The surface of a GrpB family protein from the Terrabacteria group poses a mixed chemical problem. Acidic loops sit close to basic helix residues, and between them lie small greasy and aromatic patches. A binder has to place positive charge, negative charge and hydrophobic bulk each in its own place, on one continuous surface. The binder here is a nanobody, which meets the target mainly through its three variable loops, CDR1, CDR2 and CDR3. Starting from one design, mutations are tried one at a time, each on the best design so far. The structures are computed, and every verdict on binding is a prediction drawn from a modeled interface, not a measurement.

Target sequence: MPEFRPSDEGLDRAREILERERRRLAGVVDGELALTGASSLPGALTGGDVDLHLRVDASAYETTVSALRTLYDVVRPEIWTTTLATFGVEGEDVGIAVTPIGSEHERRFTGAWRRLASKPDLLEQYNHMKRMHQGGDEASSLAAKRSFFDRLYQR

Starting nanobody: QVQLQESGGGLVQAGGSLRLSCAASGSILGFFKMGWYRQAPGKQRELLASISRGGRTNYADSVKDRFTISRDNAKNTVYLQINSLKPEDTAVYYCNSGDSRFPGLAEDYWGQGTQVTVSS

Modelled complex:
Amino acid sequence: MPEFRPSDEGLDRAREILERERRRLAGVVDGELALTGASSLPGALTGGDVDLHLRVDASAYETTVSALRTLYDVVRPEIWTTTLATFGVEGEDVGIAVTPIGSEHERRFTGAWRRLASKPDLLEQYNHMKRMHQGGDEASSLAAKRSFFDRLYQR
Amino acid sequence: QVQLQESGGGLVQAGGSLRLSCAASGSILGFFKMGWYRQAPGKQRELLASISRGGRTNYADSVKDRFTISRDNAKNTVYLQINSLKPEDTAVYYCNSGDSRFPGLAEDYWGQGTQVTVSS
């Protein structure tokens, strides 16, 4: 049964992973790599996964994606667009999303977590949603999470 | 489009074992988590086991001593070994893959299910 835990408990590990991947990408791509998702927010419930977000200049996006294909596993290629690519670190529960700066995907991803970081009431609503689906059907948990973020973006 | 197909179900006597397989149309490396569920007649679907790309597993308390989830990346397949079967394990077994890494991109995929019937 999946167990959600406060991100504070794994924050040191998430930061170590971030720095490791920054070193791996140094000299290969020009961009900003940062923690994203629940692992990026103290107090947010997470399943222990680490999510990274690489923001690059739009002119470098295609070259960056090509470079990352040689370093990482391709993940969810069916959702990729000209402004979104997703990867996984081999054998680890670490994901990397690549977006061009100024794109809708970049704003959507950074905006959602920035709002949660700045508004404790929203973070509590997020954690409440996660607790209500803890131990339940994975499909219901994913649907609730999608609905929560869709409502954030419609405002 | 992602497709998942279960196999390995059937009729088995109590105390027996089966190995269920879930074959993915694409690489299972393209998913962060795979899971097995079951649904018995008249009951809600329940999560039995999950396995992440990093190999982290989780089990429902009701099955953790008897069921084992594993993955074979080379064969694009996730397995559920189900041992010491009881009549109450009779159900349709489903595999699932979900991904909620990024807001608004969460999707899940389900197989058609494979029937397991345990006779007393």

Residues are numbered sequentially along each chain, not by an antibody scheme.

Does Y59P do anything to binding at all?

Result: Yes, it is predicted to weaken it, by a large margin. The running best remains the starting design. Tyr59 of the binder sits at the end of CDR2 and has no steady contact with the target, so the contacts don't explain the drop. The variant also gives no dependable pose to inspect. Proline restricts the backbone, so the mutation may disturb the loop itself.

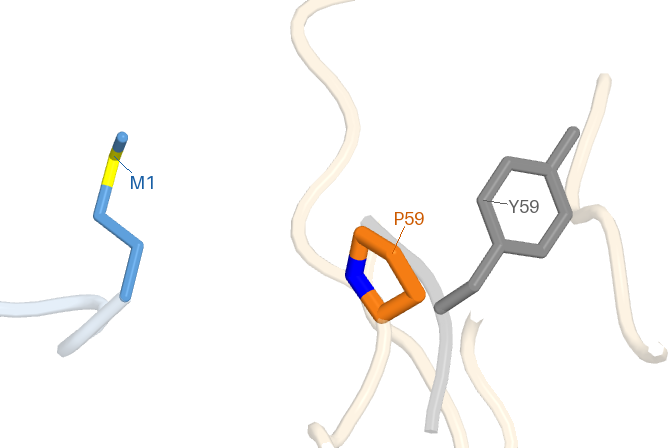
Y59P beside the target's Met1, with the old side chain in gray, the new one in orange and target residues in blue. Here and below, any dashes link polar atoms that lie close in one sampled model; only those that persist from model to model count as bonds in the text.

Does the R101Y variant weaken or strengthen the association of the binder with the target?

Result: Weakens it, in the model's prediction, and by a lot. The starting design stays in place. Arg101, in CDR3, lies against the target's Asp49 and Asp51 and forms salt bridges with both. Tyrosine has no positive charge to offer these two acids, which probably accounts for much of the loss. The model settles on no reliable arrangement for the variant, so whatever Tyr101 might touch is unknown.

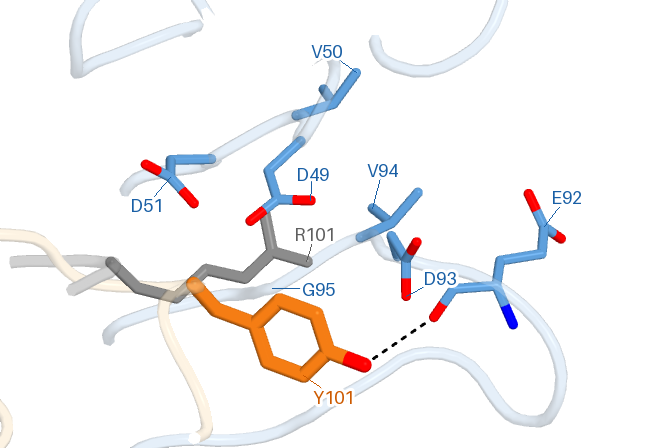
R101Y near the target's Asp49, Asp51 and Asp93.

Label the R53N variant as gain, loss, or neutral with respect to binding.

Result: Loss, a large one by prediction, and the running best is unchanged. Arg53 is a hub of CDR2. Its side chain forms a salt bridge with the target's Asp73, hydrogen-bonds to the backbone of Val89 and Glu92, and rests on Gly88, while its own backbone hydrogen-bonds to Asp93. Asparagine is polar but shorter and uncharged, so it likely cannot cover all those roles. No trustworthy pose emerges to show what it does instead.

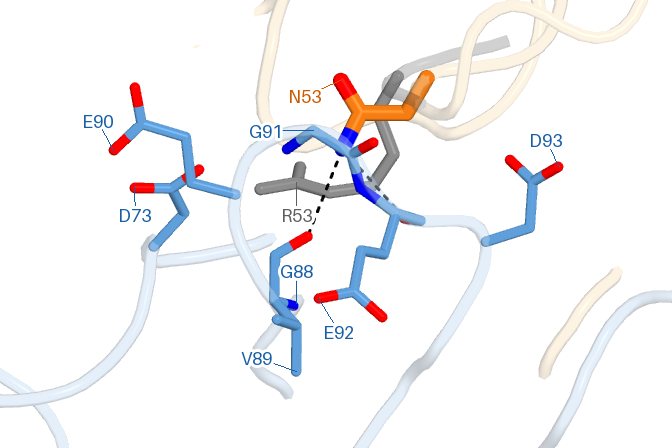
R53N among the target's Asp73, Gly88, Val89, Glu92 and Asp93.

Does the binder bind the target better with Y109Q?

Result: No, it is predicted to bind much worse, and the starting design is kept. Tyr109, near the end of CDR3, hydrogen-bonds to the target's Arg76 and Glu78. Glutamine can also hydrogen-bond, but it lacks the aromatic ring, and that loss of bulk may matter here. This is a tentative reading, because the variant's predicted placement is too uncertain to yield contacts.

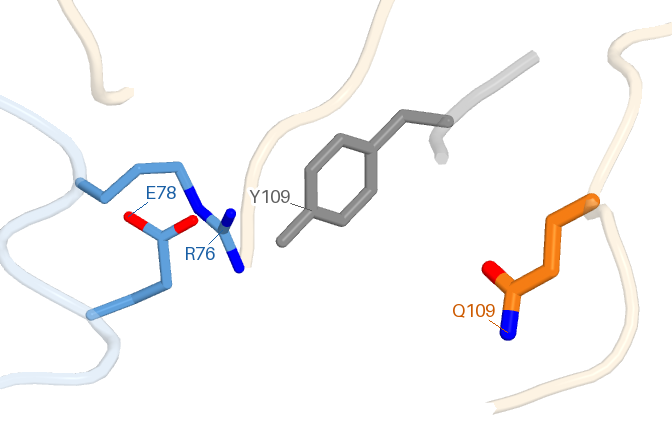
Y109Q laid onto the earlier design's pose, near the target's Arg76 and Glu78.

Is binding to the target preserved, improved, or reduced following S52L?

Result: Reduced, according to the prediction, though less drastically than in the variants above. The running best does not change. Ser52, in CDR2, hydrogen-bonds to the target's Asp93. Leu52 still rests against Asp93 but can only offer it a greasy surface, a poor match for a charged acid. The whole pose shifts as well. Arg101 picks up a salt bridge with Asp93, while Arg53 loses its contacts with Gly88 and Glu92. The swap at position 52 and the shift can't be separated as causes.

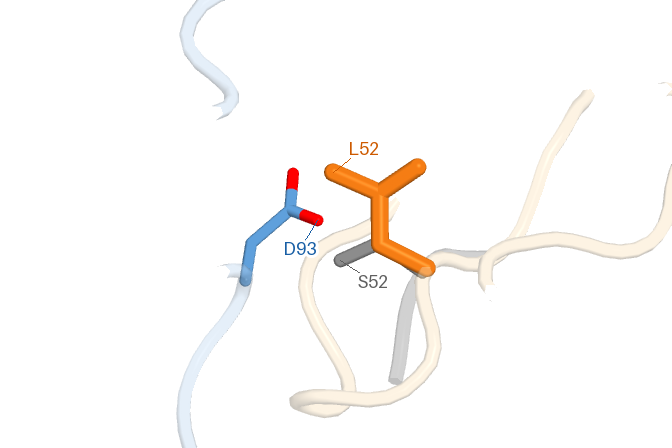
S52L at the target's Asp93.

Is it correct to say that the F102V variant outperforms the running best in binding the target?

Result: Incorrect; it is predicted to underperform by a wide margin, so the starting design carries on. Phe102, in CDR3, fills a mostly hydrophobic spot formed by the target's Thr86, Ala97 and Phe109. Valine is hydrophobic too, but smaller and not aromatic, so it probably leaves some of that surface uncovered. The model is unsure where the variant sits, and no replacement contacts can be listed.

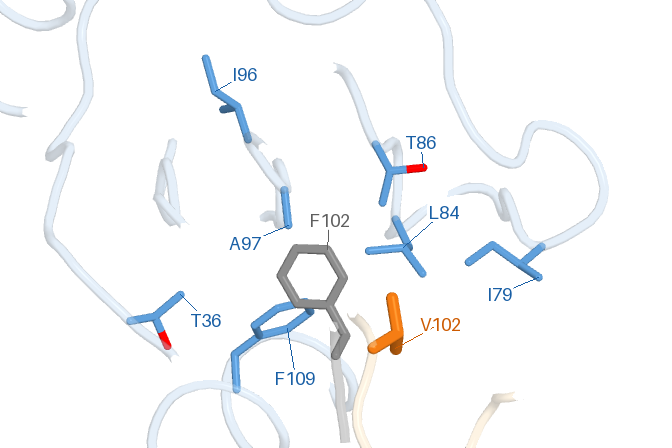
F102V near the target's Thr86, Ala97 and Phe109.

Does F32R do anything to binding at all?

Result: Yes, the model expects it to weaken binding severely. The running best is still the starting design. Phe32, in CDR1, lies on the target's Val75, Gly88 and Gly95, a largely nonpolar patch. Arginine brings a positive charge that such a patch cannot pair with, and Arg76 close by in the target carries the same charge. That is a plausible reason, but the variant's pose is too poorly defined to confirm it.

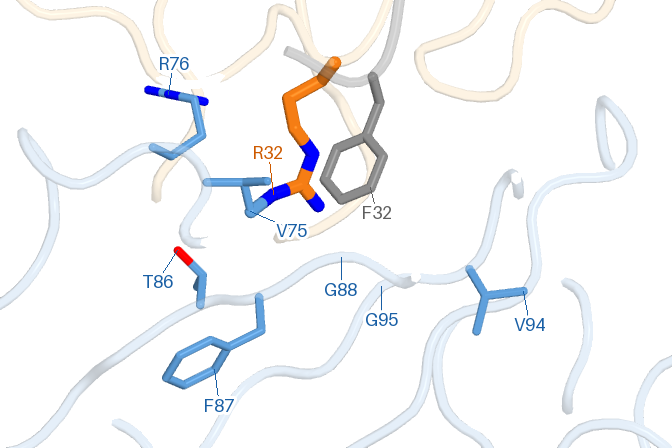
F32R near the target's Val75, Arg76, Gly88 and Gly95.

Does the D99W variant weaken or strengthen the association of the binder with the target?

Result: Weakens it, with a large predicted drop, and the starting design is retained. Asp99, at the front of CDR3, makes only slight contact with the target's Arg76, so its listed contacts don't fully explain the size of the effect. Tryptophan removes a negative charge near that arginine and adds a great deal of bulk, and either change could contribute. The prediction offers no firm pose to decide between them.

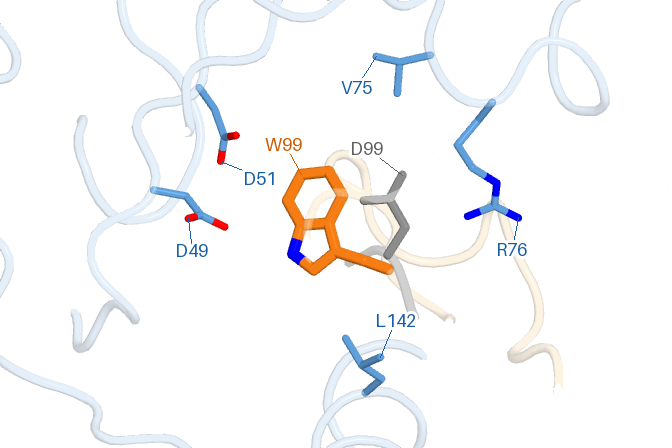
D99W near the target's Arg76, Val75 and Leu142.

Label the G30W variant as gain, loss, or neutral with respect to binding.

Result: Loss, a clear one in the prediction, so the running best stays put. Gly30, in CDR1, forms a backbone-to-backbone hydrogen bond with the target's Arg76. Trp30 gives that up but makes plenty of new contacts, touching Asp73, Gly88, Val89 and Glu90 and hydrogen-bonding to Asp73. Meanwhile Phe32 leaves Val75, Gly88 and Gly95. The bulky ring probably displaces its neighbors, so its own new contacts don't make up for theirs.

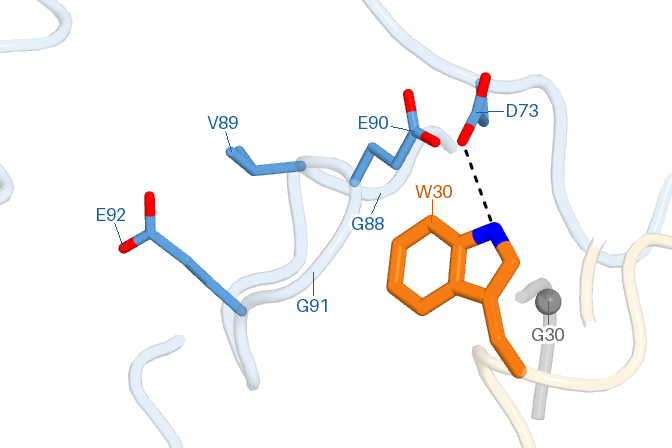
G30W near the target's Asp73, Gly88, Val89 and Glu90, with the old binder laid onto the new pose.

Does the binder bind the target better with L29K?

Result: Yes, better by prediction, and this variant becomes the running best. Leu29, in CDR1, only grazes the target's Asp73, Val74 and Val75. Lys29 settles against Asp73 and forms a salt bridge with it, so a positive charge facing an acid is the likely benefit. CDR3 adjusts too: Phe102 trades Ala97 for Ile79, and Leu105 lets go of Ile79.

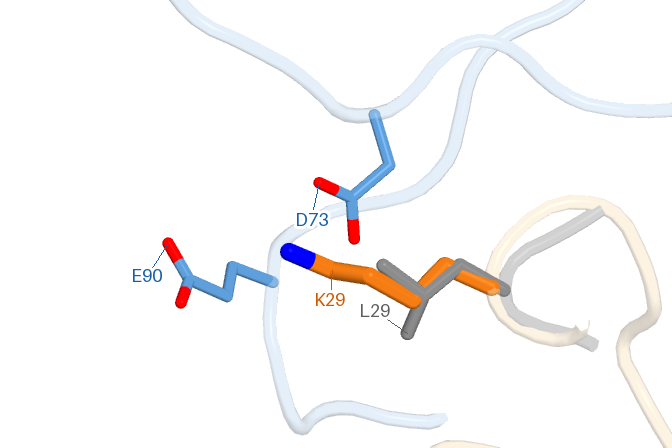
L29K near the target's Asp73 and Glu90.

Is binding to the target preserved, improved, or reduced following G104W?

Result: Improved, the model predicts, and the mutation is carried forward with L29K. Gly104, in CDR3, has no side chain and scarcely meets the target's Arg108 and Arg146. Trp104 lies on Arg108, Phe109 and Tyr153. A large aromatic ring suits a spot with two aromatic neighbors, which probably drives the gain. Phe102 also regains Ala97, and Asp99 now rests on Arg76, though the backbone hydrogen bond from Glu107 to Arg76 disappears.

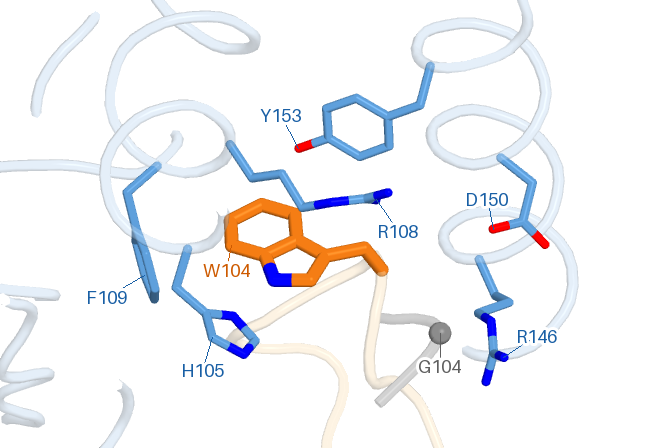
G104W near the target's Arg108, Phe109 and Tyr153.

Is it correct to say that the G54D variant outperforms the running best in binding the target?

Result: Incorrect; it is predicted to underperform badly, and the L29K/G104W design stays. Gly54, in CDR2, hydrogen-bonds through its backbone to the target's Asp93. Asp54 instead sits against Glu92 and Asp93, placing a negative charge beside two others. Repulsion is the likely problem. Hydrogen bonds from Gly30 to Arg76 and from Ser52 to Asp93 vanish as well.

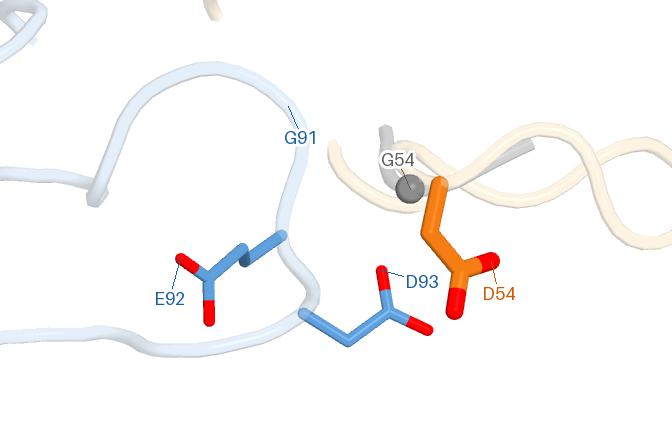
G54D near the target's Glu92 and Asp93.

Does K33L do anything to binding at all?

Result: Yes, it is predicted to weaken it, clearly though not drastically. The running best is unchanged. Lys33, in CDR1, forms a salt bridge with the target's Glu138. Leu33 still touches Glu138 but has no charge to pair with it, which likely explains much of the loss. Nearby in CDR2, Arg56 also loses its hydrogen bond to the backbone of Gly47.

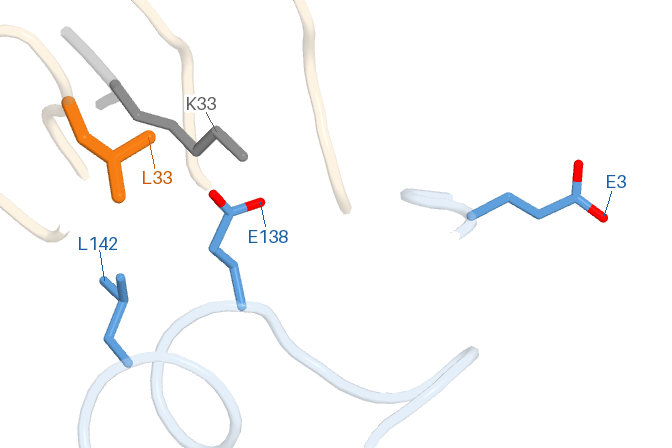
K33L near the target's Glu138 and Leu142.

Does the D108N variant weaken or strengthen the association of the binder with the target?

Result: Strengthens it, in the prediction, and the variant becomes the new running best. Asp108, late in CDR3, has only marginal contact with the target's Ala139 and Leu142. Asn108 rests on both, and its side chain hydrogen-bonds to the backbone of Ala139. A neutral polar group may simply fit here better than a charged one. Next door, Glu107 gains a salt bridge with Arg146, so the benefit may not belong to Asn108's contacts alone. Some contacts are also lost, including those of Phe32 and Arg53 with Asp93.

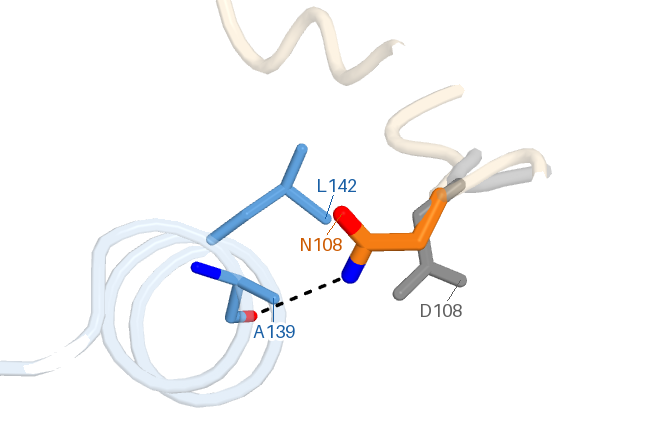
D108N near the target's Ala139 and Leu142.

Label the S100T variant as gain, loss, or neutral with respect to binding.

Result: Neutral, as far as the model can tell, so the running best stays as it is. Ser100, in CDR3, touches the target's Leu142 and hydrogen-bonds through its backbone to Lys145. Thr100 keeps both contacts and adds packing against Lys145. The two side chains are similar, differing by one methyl group. Elsewhere, Tyr37 gains a hydrogen bond to the backbone of Glu138 while Ser50 loses one to Glu138, a mixed exchange that fits an even result.

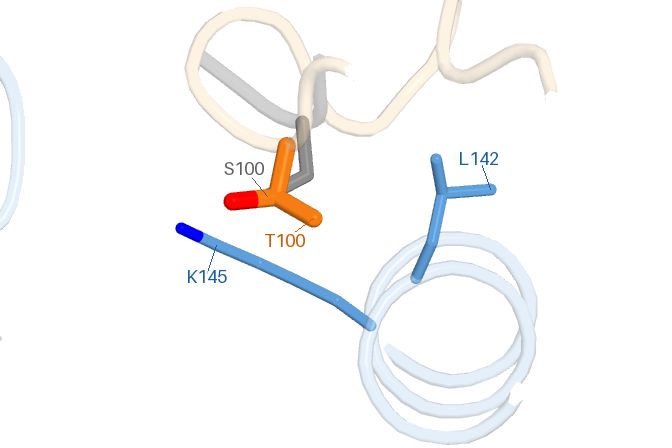
S100T near the target's Leu142 and Lys145.

The best design overall carries L29K/G104W/D108N and is predicted to bind far better than the start.

Final nanobody: QVQLQESGGGLVQAGGSLRLSCAASGSIKGFFKMGWYRQAPGKQRELLASISRGGRTNYADSVKDRFTISRDNAKNTVYLQINSLKPEDTAVYYCNSGDSRFPWLAENYWGQGTQVTVSS

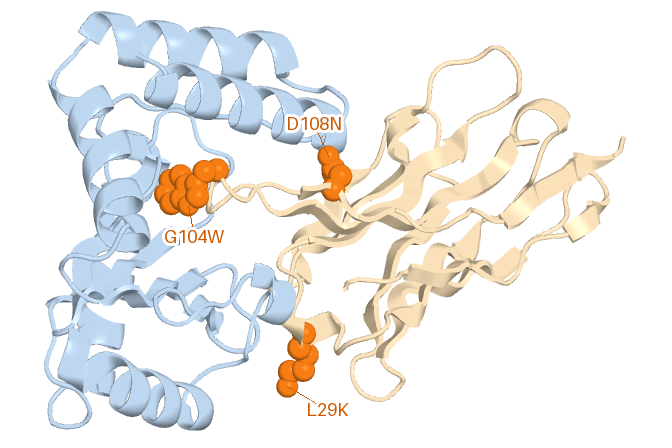
The whole final complex, with the target in pale blue, the binder in pale orange and the side chains that differ from the start as orange spheres.

What does this target want from a binder? The predictions favor positive charge facing its acidic loops. Arg53 and Arg101 matter most among the positions tested, serving Asp73 and the Asp49/Asp51 pair, and their uncharged replacements fare far worse. Lys33 suits Glu138, and Lys29 suits Asp73, though in the final model Lys29 is only seen resting on Asp73, without a listed salt bridge. Close to Asp93, small residues serve best: Ser52 and Gly54 do better than leucine and aspartate, and added negative charge looks especially costly.

The nonpolar patches favor aromatic side chains. Phe32 and Phe102 outdo arginine and valine, Tyr109 outdoes glutamine, and Trp104 finds a good home beside Phe109 and Tyr153. Bulk is no universal remedy, though: tryptophan is predicted to hurt at positions 30 and 99, where glycine and aspartate are preferred. Position 108 favors neutral asparagine over aspartate, while position 100 accepts serine or threonine equally. Tyr59 is worth leaving alone even without a steady contact, at least where proline is the alternative. The general lesson is to match charge and size to each patch, and to check what a new side chain does to its neighbors before counting its own contacts as a gain.